# Editing a minibinder against a bacterial DUF4432 family protein

Target, a bacterial DUF4432 family protein (possibly one domain of it): MKVQELERNGLKLFILENDWLRVEVFPAAGGKITSLVNKKLNKEFLWHNNDLPLQKCETGADYDSNFWGGIDELLPNDIPELVDLLSYPDHGELWTTALNCEVSENKIILHGIMSISGLLYEKEISLVDDEPSVICRYRIKNTTAEKRHFLWKQHAALQISEGDYLKSSAIKAKGVDSSSNRLQSTAEFEWPVQEGIDFAQVPPKQGAMDFFYLYDTQVGEMSLLSENGAHRFTYSYDKNVFPFEWYFASYGQFRGHYVAILEPATAMPVSVAEAAKLAQCTVLAPAEELKTTINLYAGLNI

Starting binder, 67 residues: MFDFEEFARYGRYFRYRYIFRELVRIVEILRRLLRETGDDEEREEIRELIEELQELQQELVSEMFSQ

Co-folded model of the target and the binder:
């Protein structure tokens, strides 16, 4: 594996490469992964909005109007919310936090402290030798003198085509709200088929969308499979850390985007307060740490 | 920038994100006033208002998940 520092349009990026992958990382925007190319397949797996420049946004910016794509992470919250006597912005702090980036042997180390929560975020990124896989090793630490409640979601925006298939071990699903899915319902159903529709299958671009909680997962794995069965993107993670999955897919309805977003999540609800009420909320005492590892696979469907 | 036409088109998740954003902004204003005042009675009144807004947030969260 090799690491390069690159400047593009005044932005500092880091490029990780092995024989299979070229991965671009943007530290100034929470360590956003801006590109995940499988060089042997000649395929970019990540989606981005061509109408937006890549840039660092200010704390408190509106996420949807600044949704560039790639891989983000929502930390410590999703919706704007008052938590632990703090005021959290839209889609958390991380995506607008500039991280330091250090190169150490065959990896990069992103780190910083989110200024509102006081949570230290550390992410090591490396590539698996001779494999189309990315290893992300995380450490989240409460550096404050008070307890910190938080949500944490992975957020990979993937290019989609008609006939692509979401592979999830979830047994149950329900709409996040009643107008953002093709069922127009928040009623629980057995994933992935309801009313004769297989919701795991990506339809043509047609002005529709789906937005589901996926739950009762059996394994810590979430994939998007290509229509022809030739390749896949796979998140692999500790199911005890991320026991829930969200699936947001716009087939044109959301701002004209044709994209699927895979979101392994620490809790089901969008609210830290509701997650706490449901006993799903992550909490760290002062100086306490959470460590976990996530694998990204972007290659042949083998 | 939030689009009112888009707000009307999308479901409760998107509507509540807008409402929560405004509630958070109001509390930030109150917290700034709390830091700037030296009057103990005014400071306590501002704290009580912040608590009321946190209670309102709890009501909104419950309503969001009731449907």
């Amino acid at each position: 594996m090799k690491v390069q520092e690159l400047e593009r349009n005044g932005l500092k990026l880091f490029i990780l490469e092995n024989d299979w992958l070229r991965v671009e990382v943007f530290p100034a925007a929470g360590g956003k992964i801006t590109s995940l190319v499988n060089k042997k397949l000649n395929k970019e797996f990540l989606w981005h909005n061509n109408d937006l420049p890549l840039q660092k946004c200010e704390t408190g910016a509106d996420y949807d109007s600044n949704f560039w794509g790639g891989i983000d992470e929502l930390l410590p919250n999703d919706i704007p919310e008052l938590v632990d006597l703090l005021s959290y912005p839209d889609h958390g702090e991380l995506w607008t936090t500039a991280l330091n980036c250090e190169v150490s042997e065959n990896k990069i180390i992103l780190h910083g402290i989110m200024s509102i929560s006081g949570l230290l975020y550390e992410k090591e990124i490396s590539l698996v030798d001779d494999e189309p896989s990315v290893i992300c090793r995380y450490r989240i630490k409460n550096t404050t003198a008070e307890k910190r409640h938080f949500l944490w979601k992975q957020h990979a925006a993937l290019q989609i085509s008609e006939g692509d298939y979401l592979k999830s071990s979830a047994i149950k699903a329900k709409g996040v709200d009643s107008s953002s899915n093709r069922l127009q319902s928040t009623a629980e159903f057995e994933w992935p088929v309801q009313e004769g529709i297989d919701f795991a299958q990506v339809p043509p671009k047609q002005g529709a969308m789906d937005f589901f909680y996926l739950y009762d997962t059996q394994v810590g794995e979430m994939s998007l499979l290509s229509e022809n069965g030739a390749h896949r993107f796979t998140y692999s993670y500790d199911k005890n850390v991320f026991p829930f999955e969200w699936y947001f897919a716009s087939y044109g309805q959301f701002r004209g985007h044709y994209v699927a977003i895979l979101e392994p999540a620490t809790a089901m609800p969008v609210s830290v307060a509701e997650a706490a009420k449901l006993a799903q909320c992550t909490v760290l005492a002062p100086a306490e740490e959470l460590k976990t590892t996530i694998n990204l696979y972007a290659g042949l469907n083998i | 920038m939030f689009d009112f036409e888009e707000f009307a088109r999308y479901g409760r998740y998107f509507r509540y994100r807008y409402i929560f954003r405004e509630l958070v902004r109001i509390v930030e204003i109150l917290r700034r006033l709390l830091r700037e005042t030296g009057d103990d009675e005014e400071r306590e009144e501002i704290r009580e208002l912040i608590e009321e807004l946190q209670e309102l947030q709890q009501e909104l969260v419950s309503e969001m998940f009731s449907q």

The site was built mostly from target loops and strands. The binder's helix 2 lay along the target stretch from Asp78 to Asp90, with its N-terminal end near target Asp177, Phe211 and Phe254. Binder helix 3 faced target Leu82 and the region from Pro269 to Lys277, while helix 1 touched target Arg255.

Nothing here was measured in a lab: both the structures and the effects of the edits came from computational prediction. Each variant was built on the best design so far and compared with it.

## The first half of helix 2 and the loop before it

It seemed from the prediction that Arg21Tyr left affinity for the target lower. Binder Arg21, on helix 2, had formed a salt bridge with target Asp62 and rested on Pro80. Tyrosine kept Pro80 and reached target Gly60, hydrogen bonding to its backbone, but a neutral ring could not replace the charge pairing. That probably mattered, although helix 3 also lost some packing.

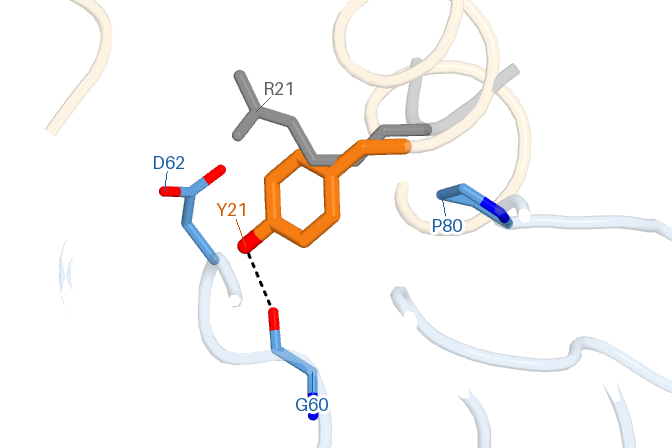
Arg21Tyr near target Gly60, Asp62 and Pro80, with the old side chain gray, the new one orange and target residues blue. Here and below, any dashes link polar atoms that lie close in one sampled model; a bond that most other predictions lack is treated as absent in the text.

Against the starting design, Tyr13Asn lowered predicted affinity sharply. Binder Tyr13, near the start of helix 2, had lain against target Ile79, Val176, Phe211 and Val270 and hydrogen bonded to Asp78. The variant could not be placed reliably, so its contacts were unknown. A small, polar asparagine was presumably a poor substitute among those hydrophobic side chains.

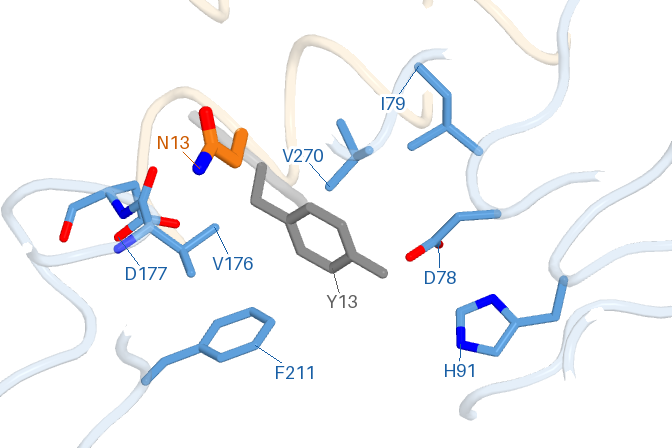
Tyr13Asn laid onto the earlier pose, with target Asp78, Ile79, Val176, Phe211 and Val270.

If Gly11Phe was introduced, binding was expected to weaken greatly. Binder Gly11 sat in the loop before helix 2, its backbone hydrogen bonded to target Ser179. No dependable complex emerged with phenylalanine. Glycine allows close approach and backbone angles that other residues disfavor, and a bulky ring may have taken away either.

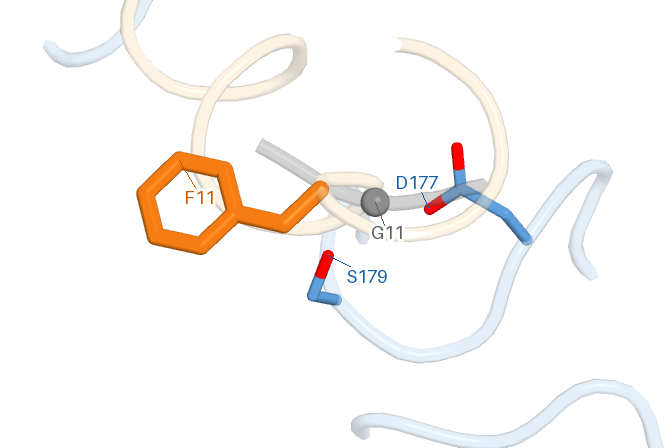
Gly11Phe laid onto the earlier pose, beside target Asp177 and Ser179.

Given Phe14Trp, the model expected improved binding. Binder Phe14, on helix 2, had touched only target Phe254. Tryptophan kept that contact, extended to Phe211, Phe248 and Asp177, and hydrogen bonded to Ser180. Its larger ring system and indole NH apparently suited an aromatic pocket with a polar rim.

The backbone of binder residues 11, 12 and 14 also gained hydrogen bonds to target Asp177, a natural partner for the free NH groups at the start of a helix. Binder Glu6 and Tyr10 lost some of their contacts. Trp14 was carried forward.

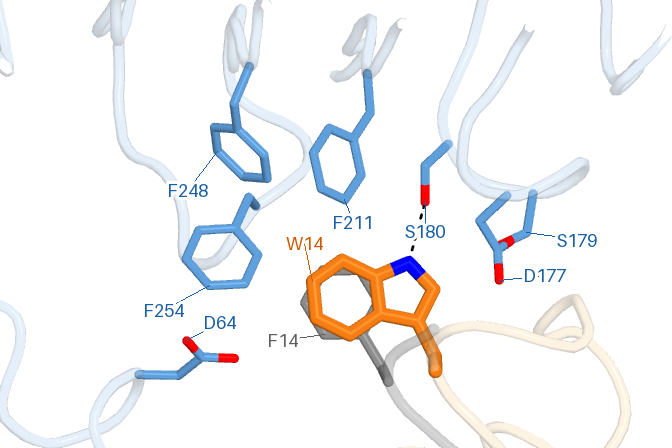
Phe14Trp among target Asp177, Ser180, Phe211, Phe248 and Phe254.

## The middle of helix 2 and the face of helix 3

Glu28Ala appeared to leave predicted affinity lower than that of the Trp14 design. Binder Glu28, on helix 2, had leaned on target Ser87 and hydrogen bonded to it. Alanine, short and unable to accept a side-chain hydrogen bond, made no lasting contact, which likely explained the drop.

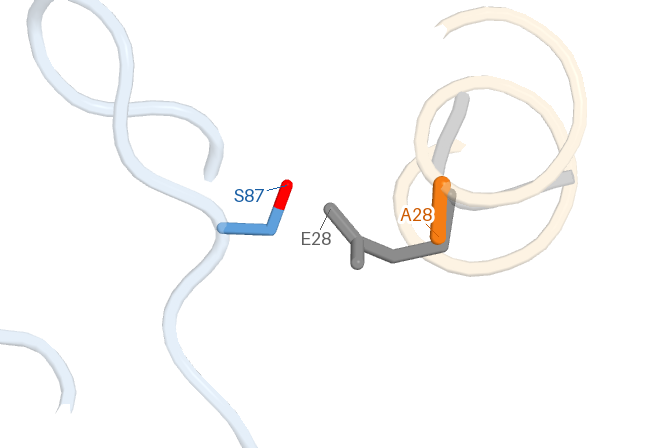
Glu28Ala opposite target Ser87.

With the best design so far as the baseline, Gln58Met kept computed affinity about level. Binder Gln58, on helix 3, had only grazed target Ala273 and Lys277, and methionine found no stable partner. The position seemed too peripheral for added hydrophobicity to help, and the edit was not kept.

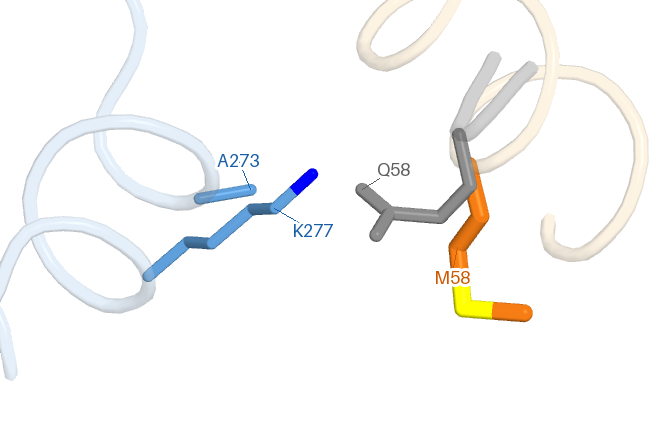
Gln58Met near target Ala273 and Lys277.

When Val61Lys went into the binder, predicted binding weakened drastically. Binder Val61, on helix 3, had nestled against target Ser271 and Glu274. Lysine might look like a partner for that glutamate, but the model found no convincing placement for the variant. The space may have been too tight for a longer side chain.

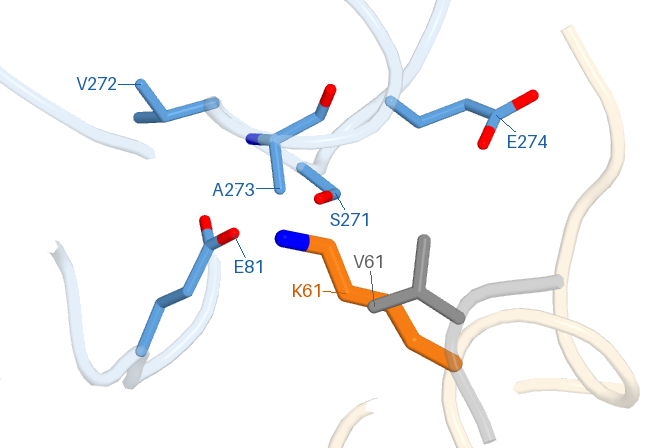
Val61Lys laid onto the earlier pose, with target Glu81, Ser271, Ala273 and Glu274.

## Along the contact face of helix 2

With Arg17Ile, the model expected greatly diminished binding. Binder Arg17 had formed salt bridges with target Asp64 and Asp90, hydrogen bonded to His91 and packed against Ile79. Isoleucine retained only the Ile79 contact. Binder Arg21 picked up a salt bridge to target Asp90, but that apparently could not make up for removing the positive charge at position 17.

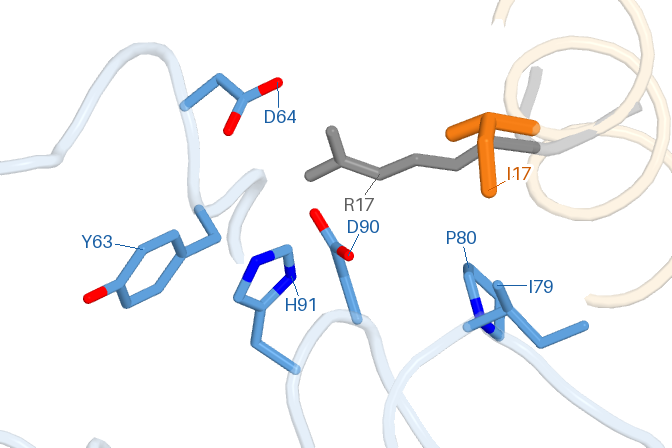
Arg17Ile among target Asp64, Ile79, Asp90 and His91.

Val27Ile, it seemed, left modelled affinity lower. Binder Val27 had packed against target Leu82, whereas isoleucine lost that contact and merely brushed Ser87. Binder Val24 also came away from Leu82. The extra methylene may have disturbed a close fit around the leucine, even though the chemistry hardly changed.

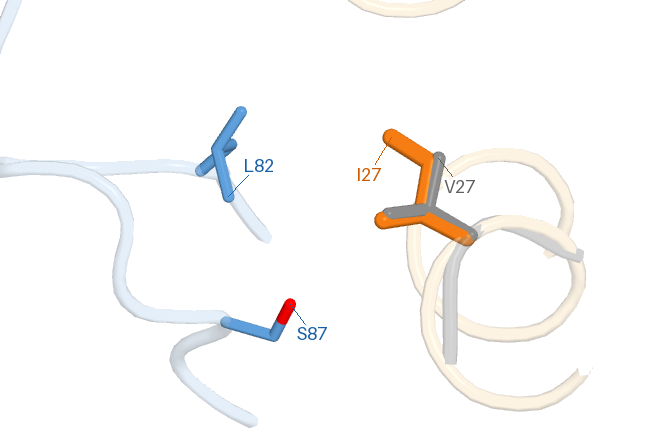
Val27Ile beside target Leu82 and Ser87.

Relative to the best design so far, Tyr13Ile lowered predicted affinity. Isoleucine still touched target Asp177 and Val270 and kept its backbone hydrogen bond, but did not reach Ile79, Val176 or Phe211 as the tyrosine had. Binder Gly11 and Trp14 also lost their backbone bonds to Asp177. The penalty was milder than with asparagine on the starting design, suggesting that hydrophobicity did part of the job and the ring's reach did more.

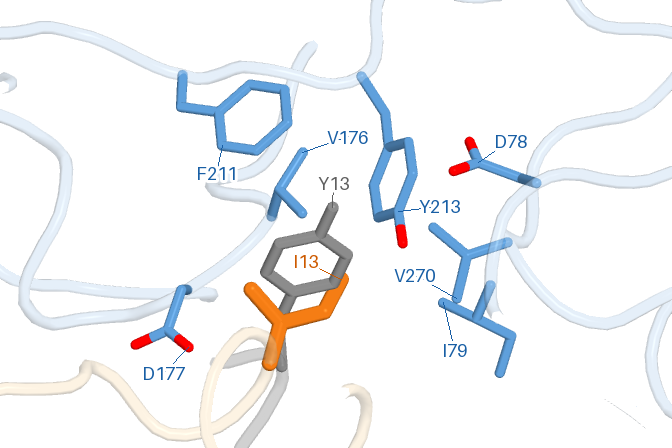
Tyr13Ile with target Ile79, Val176, Asp177, Phe211 and Val270.

If Arg17Leu was introduced, binding was predicted to weaken severely. This variant had no trustworthy pose from which to read contacts. Leucine generally suits a helix better than isoleucine does, but it was equally unable to pair with target Asp64 and Asp90, so the missing charge was the likelier problem.

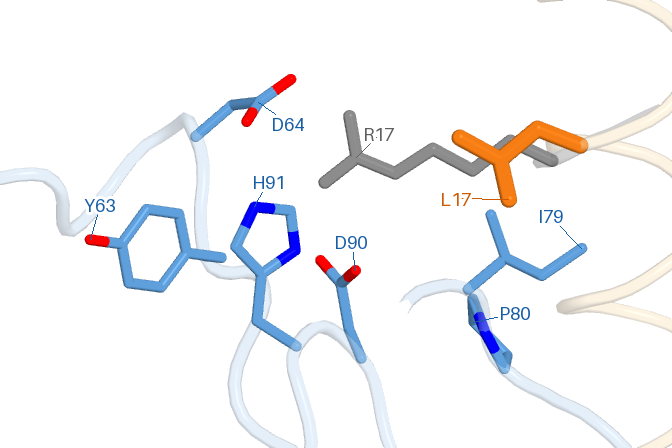
Arg17Leu laid onto the earlier pose, with target Asp64, Ile79, Asp90 and His91.

## Helix 3 and the acidic patch facing helix 2

Given Ser62Asp, the model expected stronger binding. Binder Ser62, on helix 3, had hydrogen bonded to target Lys277, and aspartate turned that into a salt bridge. The complementary charge was the probable source of the gain, though packing shifted too: binder Val61 gained target Ala273 and binder Phe20 gained Glu81, while a few other contacts lapsed. The edit was kept, making Phe14Trp/Ser62Asp the best design so far.

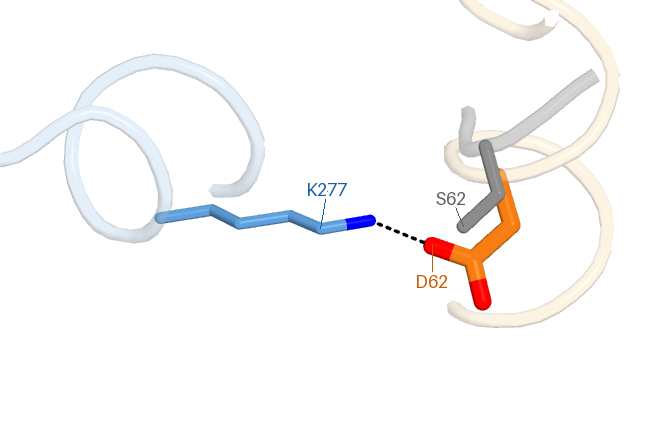
Ser62Asp opposite target Lys277.

Phe65Met seemed to leave predicted affinity about where it was. Binder Phe65, late in helix 3, had rested on target Pro269, Ser271 and Glu274. Methionine kept Glu274 and exchanged the others for Lys277 and Leu278. One patch of packing apparently served as well as the other, and Phe65 stayed.

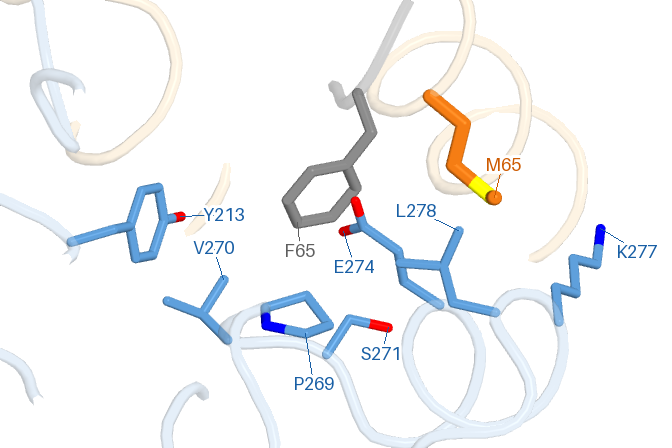
Phe65Met with target Pro269, Ser271, Glu274, Lys277 and Leu278.

Taking the best design so far as the baseline, Arg17Lys lowered computed affinity. Lysine preserved the salt bridges to target Asp64 and Asp90 and the packing on Ile79, so the contacts alone did not explain the loss. Arginine's broad guanidinium group may have spanned the carboxylates with better geometry. The drop was smaller than those seen earlier with isoleucine and leucine, consistent with charge supplying much of this position's value.

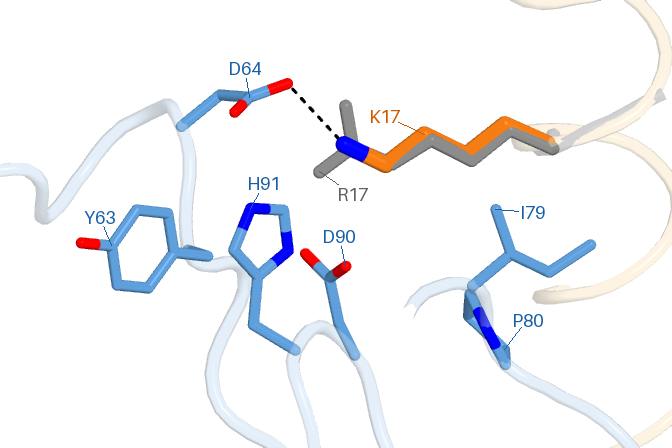
Arg17Lys among target Asp64, Ile79 and Asp90.

Once Val61Ile was introduced, binding was expected to weaken a great deal. Binder Val61 had by then been sitting against target Ala273 and Glu274, and the isoleucine variant could not be positioned with confidence. Since a charged and a hydrophobic replacement both fared so poorly, and both were larger than valine, limited room was the simplest inference.

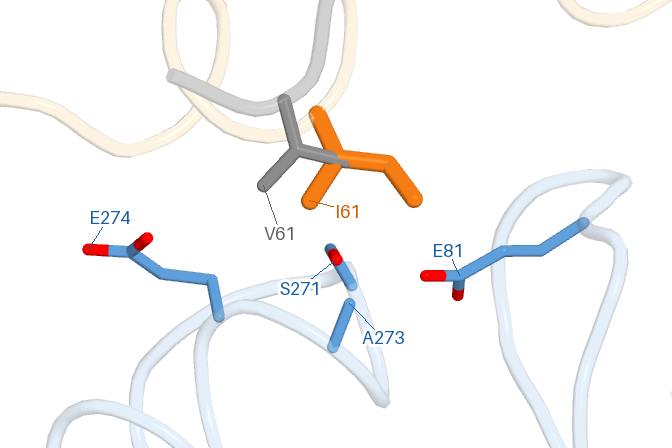
Val61Ile laid onto the earlier pose, with target Glu81, Ser271, Ala273 and Glu274.

For Gln58Asp, the model expected essentially unaltered binding. Binder Gln58 had only skimmed target Ala273, and aspartate came just within reach of Lys277 without forming a salt bridge. The charge that had helped at binder position 62 seemed too poorly placed here, and the edit was dropped.

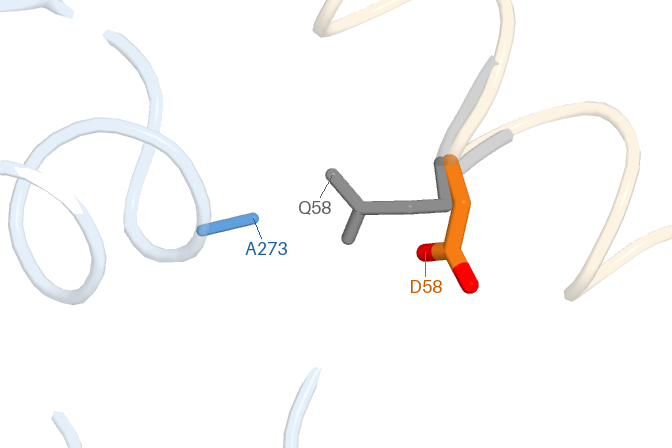
Gln58Asp near target Ala273.

It appeared that Gln57Trp left predicted affinity lower. Binder Gln57, on helix 3, had packed against target Glu81 and Leu82 and hydrogen bonded to the Leu82 backbone. Tryptophan kept the packing and added Ala273, but lost the hydrogen bond, and binder Val61 lost contact with target Ala273 and Glu274. The large ring may have propped the helix away from the surface.

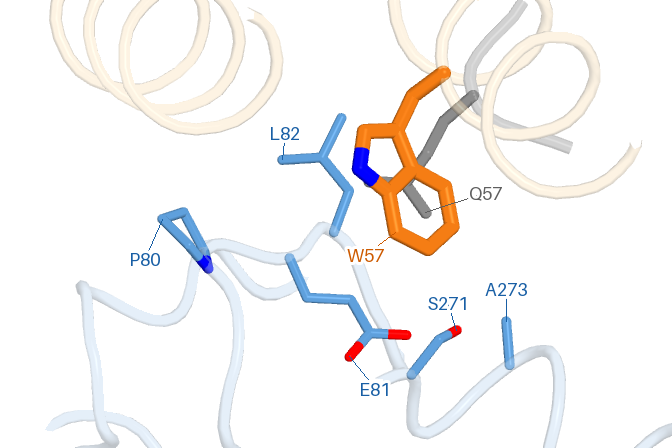
Gln57Trp with target Glu81, Leu82 and Ala273.

## The whole interface

The best design overall was Phe14Trp/Ser62Asp, which had a confidently modelled interface and was predicted to bind far better than the starting design.

Final binder: MFDFEEFARYGRYWRYRYIFRELVRIVEILRRLLRETGDDEEREEIRELIEELQELQQELVDEMFSQ

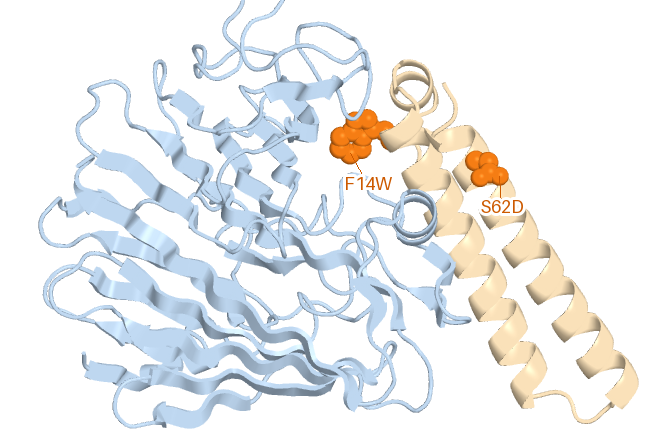
The final complex, with the target pale blue, the binder pale orange and the side chains changed by Phe14Trp/Ser62Asp as orange spheres.

At the start of helix 2, the predictions favored large aromatics: binder Tyr13 against target Val176, Phe211 and Val270, and binder Trp14 against target Phe211, Phe248 and Phe254, with a hydrogen bond to Ser180. They also favored glycine at binder position 11, where the backbone approached target Asp177.

The preferred polar residues each had a partner within reach. Binder Arg17 paired with target Asp64 and Asp90, binder Arg21 with target Asp62, and the binder's own Asp62 with target Lys277. Binder Glu28 hydrogen bonded to target Ser87, and binder Gln57 to the backbone of target Leu82.

At binder positions 27 and 61 the model preferred compact valines, even over isoleucine. Position 58 tolerated both replacements tried, and position 65 accepted methionine as readily as phenylalanine. Binder Phe20, Val24 and Arg31 also contacted the target but were never varied.

For this target, the predictions argued against adding bulk at binder positions 11, 27, 57 or 61, shrinking the ring at 13, trimming Glu28, or giving up either arginine facing the target's aspartates, particularly Arg17.